# Side-chain changes in an antibody Fv modelled against a Rhodanobacter TlpA family protein

The starting design is an antibody Fv that sits across a largely helical face of its target, a TlpA disulfide reductase family protein from Rhodanobacter. Nothing here is measured: the structures are predicted, and every effect on binding reflects how a computational model rates the interface.

Target: MLAAAVGGYVQHRLQNVTAAPDDSVMASSVIGQPLPALSLPDLDGKLHRLSDYRGHRVLINFWASWCLPCLQEMPALVKVQQNFGDHGPIVVGIAMDEPVHVRAFLAVHPVNYPILVGKRDAPSTSLILGNRRQNLPYSVLVGDDGRILATHEGAMTLEQMASWLSP

Starting design: VH: QVQLQETGGGLVQPGASMKLSCKASGFTFSVSLIYWVRQRPGQGLEWVAWILVPDGDTDYNDKVKGRATITRDTSSNTAYLQMSSLTSEDTAVYYCARELFGDDYWGQGTTVTVSS VL: DIVLTQTPLTLPVSPGQRATISCRASQSVTKKGINYLQWYQQKPGQPPKLLVYWGSKLQSGVPARFSGSGSGTDFTLTIHPVEPEDFATYFCQQDLNNRYTFGGGTKLEIK

This is the structural model for those sequences.
Amino acid sequence: MLAAAVGGYVQHRLQNVTAAPDDSVMASSVIGQPLPALSLPDLDGKLHRLSDYRGHRVLINFWASWCLPCLQEMPALVKVQQNFGDHGPIVVGIAMDEPVHVRAFLAVHPVNYPILVGKRDAPSTSLILGNRRQNLPYSVLVGDDGRILATHEGAMTLEQMASWLSP
Amino acid sequence: QVQLQETGGGLVQPGASMKLSCKASGFTFSVSLIYWVRQRPGQGLEWVAWILVPDGDTDYNDKVKGRATITRDTSSNTAYLQMSSLTSEDTAVYYCARELFGDDYWGQGTTVTVSS
Amino acid sequence: DIVLTQTPLTLPVSPGQRATISCRASQSVTKKGINYLQWYQQKPGQPPKLLVYWGSKLQSGVPARFSGSGSGTDFTLTIHPVEPEDFATYFCQQDLNNRYTFGGGTKLEIK
């Protein structure tokens, strides 16, 4: 009685937990969801809540100073932010990099949008926002209501950025 | 291939109105910023107006504010510059342009002549 | 609006020489470390062509003999060596706060 019943129960539980994670479930779990409650420091160490950007369409750009495709797309991010001005959509850069390296890069290659420092420990900030492969660059579109509307792996063109940020 | 084609220039009388067209192709017009710059004969460049196509936001050089209107029609990929109360100081080549990162795109211009 | 003053108005040079063109803004065109200043070349009967953006960044396809420098209110375009195709009019332009103004132009002439 005891061994057979215990074995059957354990077998049912093991069968239920052997299902591999579904990549489509991870993708759908971020798109349409509210942006997670995240607070990240800027380069001066001041904390910023990502929810403080509600009311704006937001392009979140995950990058690093060692990531060549990230650096190649950053001039386009500056230009699209300039075109929309102070009252329109906002670009936010989240550096997946050491603050000292970020400061050194930005001293030579300045940007006109906020830069925050992400967490690289597991789970990384980009992973929390759906970057399953953890490759850079990685971009997230957030609607003015704070919901994730889209994600993009790899570099974006200025036209793709402008399309994302257009009402 | 990116193209901007201005039309609507020609000879106009003082006090009249004009409407210039900027037909765009080869890029996504609906997300672009389109602007007009004019150049009087033998003179420098002067910004006239811009329109941010996605939301319709505009701005104007103070010299033309109140008598200039820039508009867009996303169904025809066309921006328009309308100006009223023309004077001889409005005689110029009018260029439309789109700033695209990596390449700056200007049309060939359309000439407006305001003559008495 | 920001007034851009170019000097000289006319610059005679011979091919092979250095040409230096100055642009001074009535107020700073630098914001958050970005110089909102461009240089354009214009030949007769043609639209302007962008050479330099953000004060010093060379537009794609522009020869390395063109260079821009400066920040704040004072900017310089340098052409070295001057080639025969470089004889044209050069304009600086600023786009700070999306209100565009141009300098009066510098005509680069063959000596």
């Amino acid at each position: 009685m005891l061994a057979a019943a215990v074995g059957g129960y354990v077998q049912h539980r093991l069968q239920n937990v052997t299902a591999a994670p579904d990549d489509s479930v991870m993708a759908s779990s971020v798109i349409g969801q509210p942006l997670p409650a995240l607070s990240l420091p800027d380069l001066d160490g001041k904390l910023h809540r990502l929810s403080d950007y509600r009311g704006h369409r937001v392009l979140i750009n995950f990058w690093a100073s060692w990531c060549l495709p990230c650096l190649q797309e950053m001039p386009a991010l500056v230009k699209v932010q300039q075109n929309f001005g102070d009252h329109g959509p906002i670009v936010v850069g989240i550096a997946m990099d050491e603050p000292v390296h970020v400061r050194a890069f930005l001293a030579v290659h300045p940007v006109n949008y906020p830069i925050l420092v992400g967490k690289r420990d597991a789970p990384s900030t980009s992973l929390i926002l759906g970057n399953r492969r953890q490759n850079l660059p990685y971009s997230v579109l957030v609607g003015d209501d704070g919901r994730i509307l889209a994600t993009h792996e790899g570099a974006m063109t200025l036209e793709q950025m402008a399309s994302w940020l257009s009402p | 291939q990116v193209q901007l084609q201005e039309t609507g220039g020609g000879l106009v009388q003082p006090g009249a109105s004009m409407k210039l067209s900027c037909k765009a192709s080869g890029f996504t017009f609906s997300v672009s910023l389109i602007y007009w710059v004019r150049q009087r004969p033998g003179q420098g460049l002067e910004w006239v107006a811009w329109i941010l196509v996605p939301d319709g936001d505009t701005d104007y050089n103070d010299k033309v504010k109140g008598r200039a209107t820039i508009t867009r029609d996303t169904s025809s990929n066309t921006a328009y510059l309308q100006m009223s109360s023309l004077t001889s100081e409005d005689t110029a080549v009018y260029y439309c342009a789109r700033e695209l990162f990596g390449d700056d795109y200007w049309g060939q211009g359309t000439t407006v002549t305001v003559s008495s | 609006d920001i007034v851009l003053t170019q000097t000289p108005l006319t610059l005679p040079v011979s091919p092979g020489q250095r040409a230096t063109i100055s642009c001074r803004a009535s107020q700073s065109v630098t914001k958050k470390g970005i110089n909102y200043l461009q240089w354009y070349q214009q030949k007769p009967g043609q639209p302007p062509k962008l050479l330099v953006y953000w004060g010093s960044k060379l537009q794609s396809g522009v020869p390395a003999r063109f260079s821009g420098s400066g920040s704040g209110t004072d900017f310089t375009l340098t052409i070295h060596p001057v080639e025969p195709e470089d004889f044209a009019t050069y304009f600086c332009q600023q786009d700070l706060n999306n209100r565009y103004t141009f300098g009066g132009g510098t005509k680069l002439e063959i000596k």

Residues are numbered sequentially along each chain, with no antibody numbering scheme. HC and LC mark the heavy and light chains, and residues without either label belong to the target.

Both chains converge on the helical stretch from Pro75 to Phe84. In its middle, Lys79 forms salt bridges with HC Glu99 and LC Asp95, while Gln82 is held by LC Tyr36, LC Asp95 and LC Asn98. HC Phe101 and LC Trp54 cover the Pro75 end, and HC Leu33, HC Leu52 and HC Pro54 cover the end bearing Asn83 and Phe84.

On one flank, the heavy chain reaches a second helix, where HC Arg98 pairs with Glu159 and HC Val31 rests on Ala162 and Ser163. On the other, LC Lys32 and LC Ile34 lie against the loop from Pro110 to Asn112. Each mutant is built on the running best, initially this design, and compared with it.

## LC Tyr36→Phe

LC Tyr36, in CDR-L1, packs against Gln82, and the change removes only its hydroxyl. The mutant scores far below the running best, and the model can no longer place the Fv with confidence.

That is a steep price for one oxygen. The hydroxyl may suit the polar surroundings of Gln82 or help organize nearby binder side chains, but it has no assigned hydrogen bond to the target, so the contacts leave the loss unexplained. Tyrosine stays.

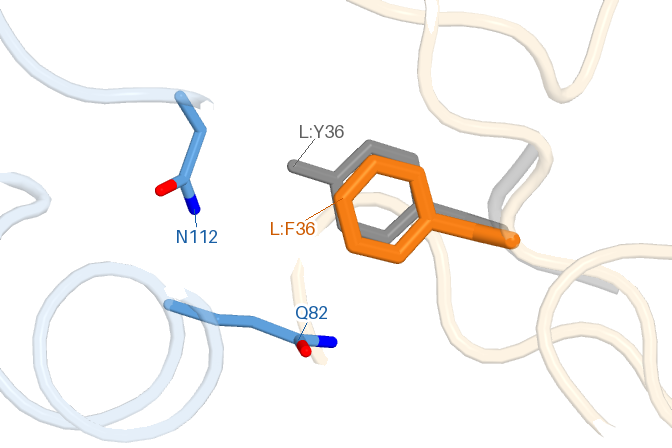
LC Tyr36→Phe beside Gln82 and Asn112, with the old side chain in gray, the new one in orange and target residues in blue. Throughout, dashed lines are the polar contacts of just the one model drawn; the discussion ignores those that don't recur across predictions.

## HC Leu52→Ser

In CDR-H2, HC Leu52 lies against the ring of Phe84. With serine here, the design falls far below the running best and has no reliable docking.

Serine is short and polar, so it probably leaves the aromatic ring without a hydrophobic partner. The change is dropped.

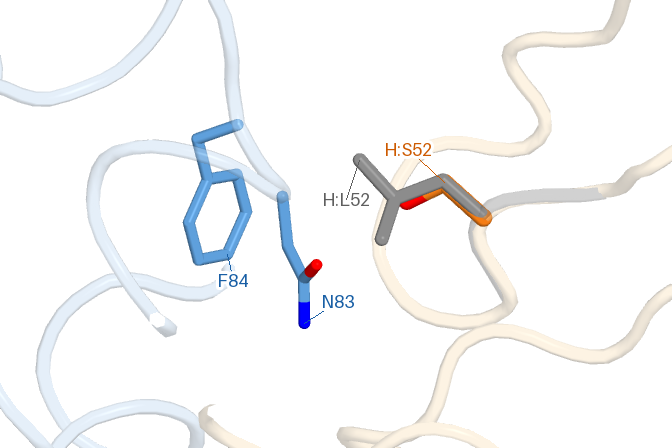
HC Leu52→Ser near Asn83 and Phe84, with the mutant laid onto the earlier design's pose.

## HC Val31→Thr

HC Val31 of CDR-H1 rests on Ala162 and Ser163. Threonine keeps its branched shape but trades a methyl for a hydroxyl. This mutant scores far below the running best, with its position on the target uncertain.

Since size hardly changes, polarity is the likely problem: a hydroxyl pressed against Ala162 would give up water without an obvious replacement partner. Valine is retained.

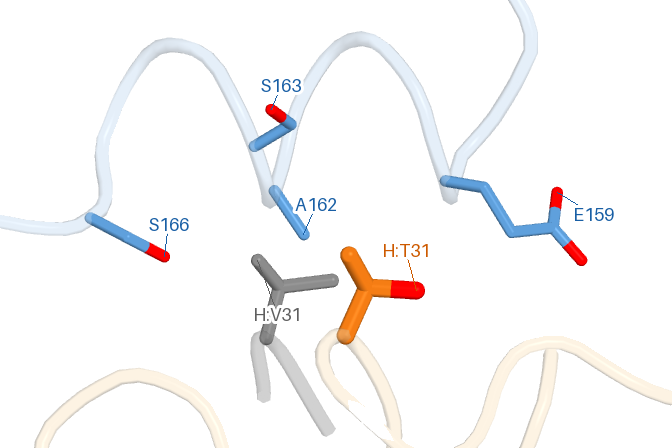
HC Val31→Thr alongside Glu159, Ala162, Ser163 and Ser166.

## HC Phe101→Leu

HC Phe101 projects from CDR-H3 onto Pro75, Ala76 and Leu158. The leucine mutant scores above the running best and takes its place.

Leucine keeps the contact with Pro75, gives up the other two and now packs against Lys79. A smaller, more flexible hydrophobe may fit better beside the proline ring and the aliphatic stem of the lysine. Later mutants all build on this change.

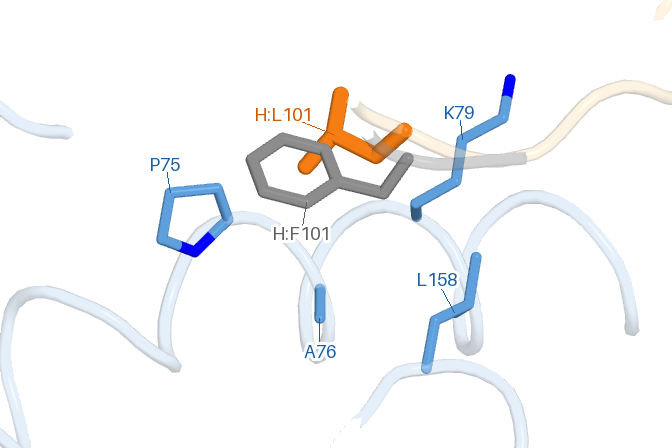
HC Phe101→Leu among Pro75, Ala76, Lys79 and Leu158.

## LC Asn98→Ser

In the running best, LC Asn98 of CDR-L3 hydrogen-bonds to both the backbone and the side chain of Gln82. Shortening it to serine puts the mutant far below the running best, and no dependable complex emerges.

Serine can hydrogen-bond too, but it probably lacks the reach, and a lone hydroxyl is a poor substitute for an amide with separate donor and acceptor groups. Asparagine remains.

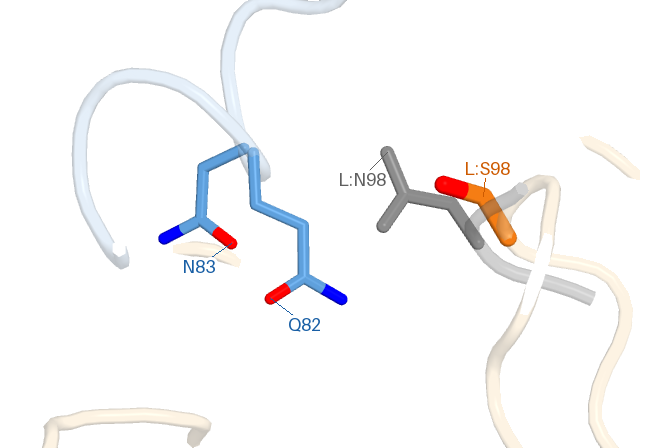
LC Asn98→Ser next to Gln82 and Asn83.

## HC Phe27→His

HC Phe27, in CDR-H1, only grazes Glu159. Histidine offers a smaller, more polar ring. The result scores far below the running best, and the model fails to settle on a binding mode.

So marginal a contact cannot readily account for this. Phenylalanine at this position commonly tucks into the heavy domain and supports CDR-H1, so the change may disturb the loop that presents HC Val31. It is not kept.

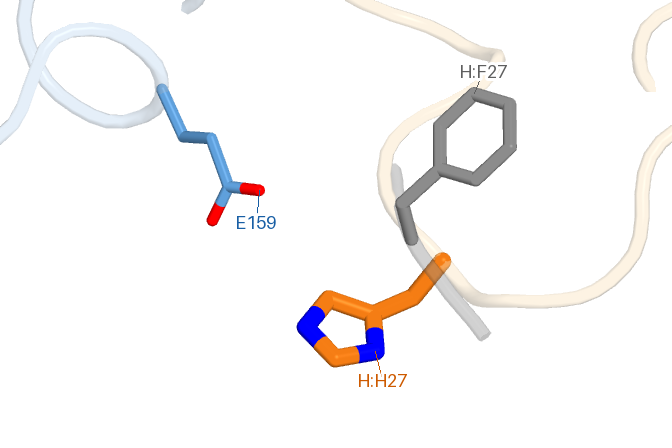
HC Phe27→His near Glu159.

## LC Asn98→His

Histidine now replaces the asparagine that makes two hydrogen bonds to Gln82. It scores below the running best, though by less than serine does.

The imidazole keeps the bond to the Gln82 backbone and packs on Gln82 and Asn83, but the side-chain hydrogen bond is gone. Elsewhere, LC Ile34 picks up a contact with Val78, and HC Leu33 loses Asn83. Taken together, the two mutants suggest that reaching the backbone preserves the pose, while the amide's second bond adds something that extra packing does not replace. LC Asn98 stays.

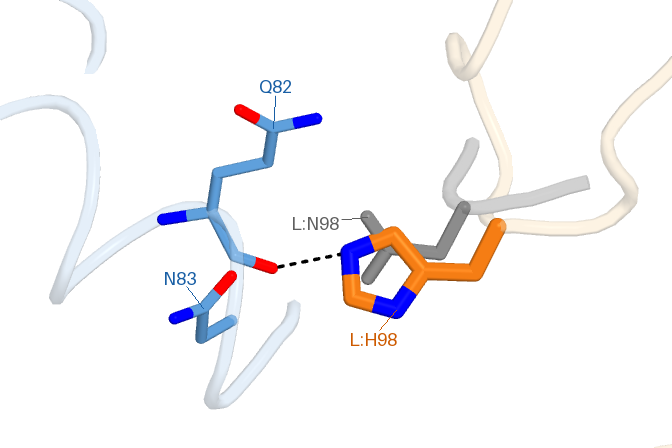
LC Asn98→His against Gln82 and Asn83.

## HC Pro54→Leu

HC Pro54 sits in CDR-H2 and, in the running best, touches Ser166 in the target's C-terminal loop. Leucine here scores far below the running best and leaves the placement of the Fv unresolved.

Proline restricts the backbone while taking up little room. Leucine could loosen the turn, crowd the target, or both, and without a trustworthy structure these cannot be told apart. Proline is retained.

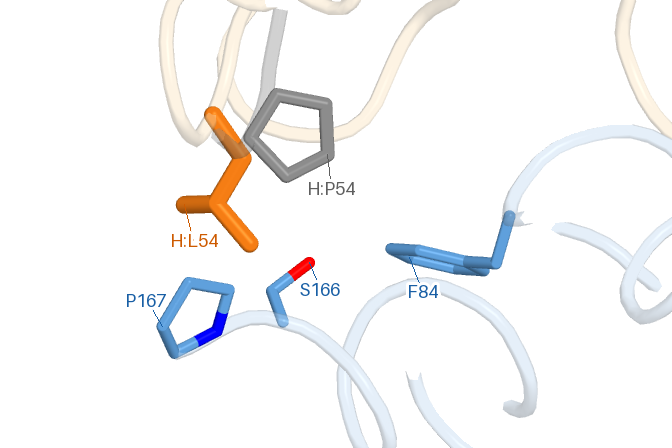
HC Pro54→Leu near Phe84, Ser166 and Pro167, with the mutant superposed on the earlier design's pose.

## HC Val31→Trp

HC Val31, by now touching Glu159 as well as Ala162 and Ser163, is exchanged for the largest side chain. The mutant lands far below the running best, without a convincing pose.

An indole probably cannot fit where the loop approaches the helix so closely. Alongside the threonine result, this suggests a site that needs a side chain both small and nonpolar, and valine stays.

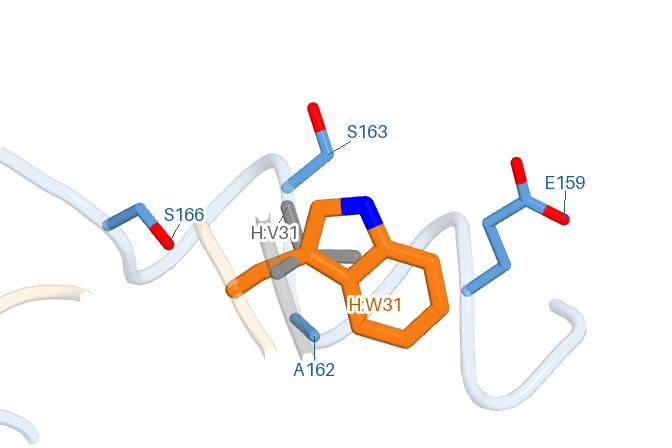
HC Val31→Trp beside Glu159, Ala162, Ser163 and Ser166.

## HC Leu52→Phe

HC Leu52 packs on both Asn83 and Phe84 in the running best. Phenylalanine in its place scores above that design and is carried forward.

The new ring touches the same two residues, while HC Leu33 loses its contact with Asn83. The gain presumably comes from covering them more fully, perhaps with favorable ring-to-ring packing on Phe84. The order of serine, leucine and phenylalanine fits a site that rewards hydrophobic surface.

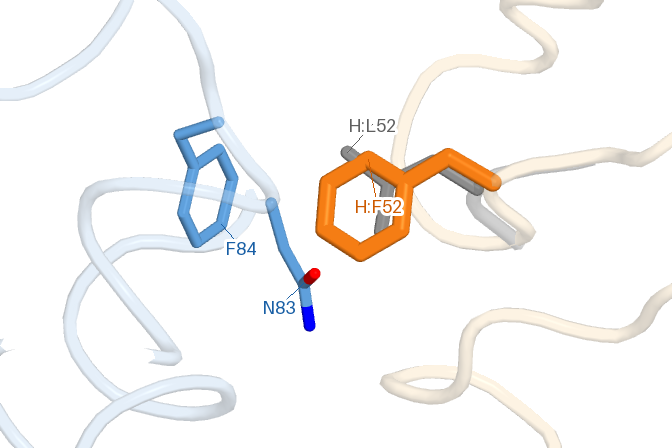
HC Leu52→Phe against Asn83 and Phe84.

## HC Asp55→Thr

HC Asp55, also in CDR-H2, has no persistent contact with the target. The threonine mutant scores above the running best and succeeds it.

Threonine now packs on Phe84. Replacing a carboxylate with a neutral, methyl-bearing side chain plausibly extends the nonpolar cover around that ring. The salt bridge from HC Arg98 to Glu159 disappears in the same model, so the improvement does not depend on that pair.

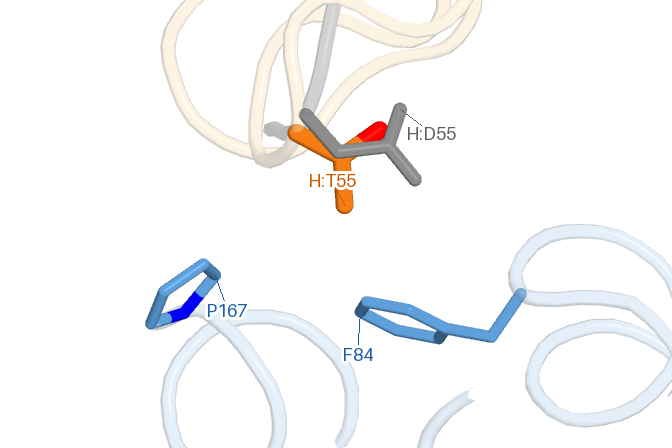
HC Asp55→Thr near Phe84 and Pro167.

## HC Thr28→Ile

In the running best, HC Thr28 of CDR-H1 hydrogen-bonds to Glu159 through both its backbone and its hydroxyl. With isoleucine, the design scores about level with the running best.

The backbone bond survives, and packing against Glu159 replaces the hydroxyl's bond. Either the two interactions are of similar value, or an exposed side chain matters little here. Threonine is kept.

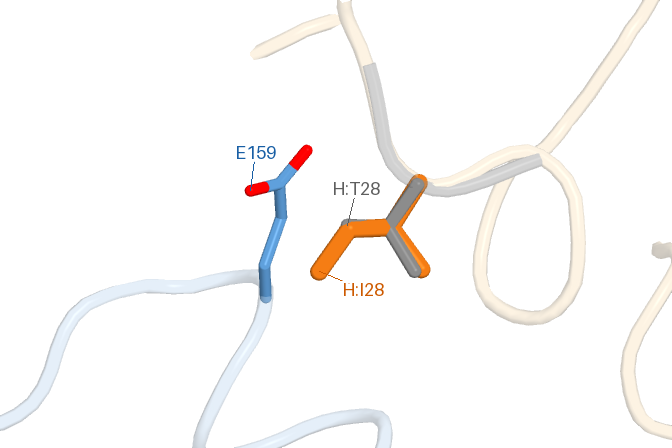
HC Thr28→Ile next to Glu159.

## LC Gly55→Ala

LC Gly55 follows LC Trp54 in CDR-L2 but makes no steady contact of its own. Adding a methyl leaves the mutant roughly even with the running best.

Alanine does not engage the target either, and the loop appears to accommodate it. With nothing gained, glycine remains.

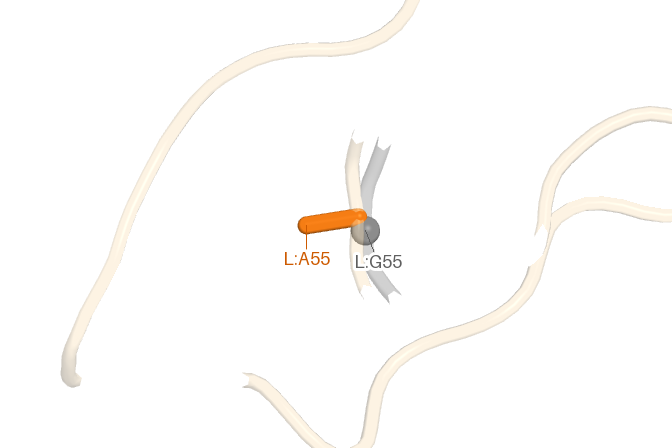
LC Gly55→Ala, with no target residue close enough to be drawn.

## HC Leu101→Arg

HC Leu101 packs on Pro75 and Lys79, and arginine brings a longer, positively charged side chain to that spot. This mutant scores below the running best.

Arginine still lies along Lys79 but loses Pro75, and the return of the salt bridge between HC Arg98 and Glu159 does not make up the difference. Lost hydrophobic contact and like charges in close proximity are both plausible causes. Leucine, the best of the three residues seen here, stays.

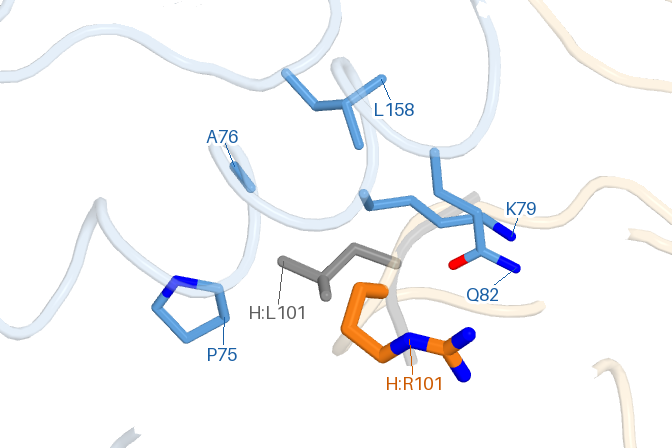
HC Leu101→Arg among Pro75, Ala76, Lys79, Gln82 and Leu158.

## HC Asp57→Ser

HC Asp57 lies further along CDR-H2, without a lasting target contact. Serine scores about the same as the running best.

It also stays clear of the target, which suggests that removing a charge from this loop does little unless the replacement finds something to touch. The change is not adopted.

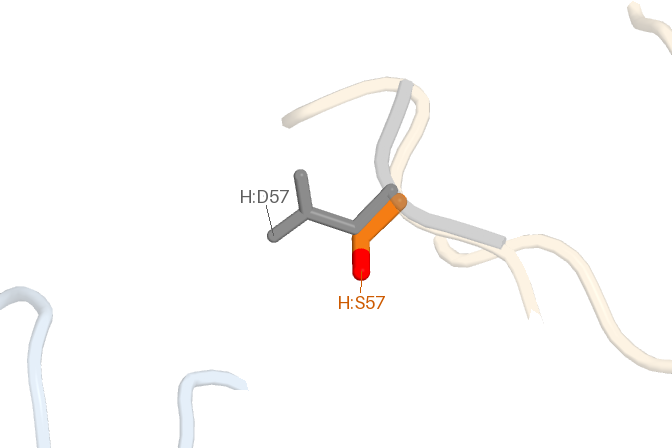
HC Asp57→Ser, with no target residue near enough to show.

## The final design

The overall best carries HC Leu52→Phe + HC Asp55→Thr + HC Phe101→Leu, with the light chain unchanged. It scores far above the starting design, and its predicted interface is confident.

Final design: VH: QVQLQETGGGLVQPGASMKLSCKASGFTFSVSLIYWVRQRPGQGLEWVAWIFVPTGDTDYNDKVKGRATITRDTSSNTAYLQMSSLTSEDTAVYYCARELLGDDYWGQGTTVTVSS VL: DIVLTQTPLTLPVSPGQRATISCRASQSVTKKGINYLQWYQQKPGQPPKLLVYWGSKLQSGVPARFSGSGSGTDFTLTIHPVEPEDFATYFCQQDLNNRYTFGGGTKLEIK

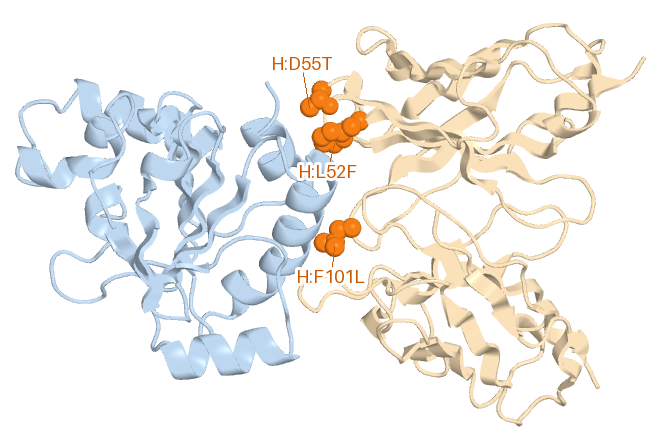
The whole final complex, with the target in pale blue, the binder in pale orange and the side chains that differ from the start as orange spheres.

## What the predictions favor against this target

The predictions favor a polar center with closely fitted hydrophobic packing on either side. At the center, Gln82 is best served by the amide of LC Asn98 and by LC Tyr36 with its hydroxyl intact. HC Glu99 and LC Asp95 pair with Lys79 throughout the start and final models, although neither is varied here.

To one side, Phe84 favors an aromatic ring at HC 52, proline at HC 54 and neutral threonine at HC 55. To the other, Pro75 and the stem of Lys79 favor leucine at HC 101 over phenylalanine or arginine. The helix bearing Ala162 and Ser163 prefers compact, nonpolar valine at HC 31, probably with HC Phe27 supporting the loop.

The final model's rim also has HC Leu100 on Leu158, LC Trp54 on Pro75 and Val78, LC Lys32 and LC Ile34 on the loop ending at Asn112, and LC Lys31 paired with Asp86, all untested by mutation. HC 28, HC 57 and LC 55 tolerate the one substitution tried at each.

For predicted binding, the things to avoid are a small polar residue at HC 52, polarity or bulk at HC 31, positive charge at HC 101, trimming the polar groups around Gln82, and disturbing the likely loop supports HC Phe27 and HC Pro54.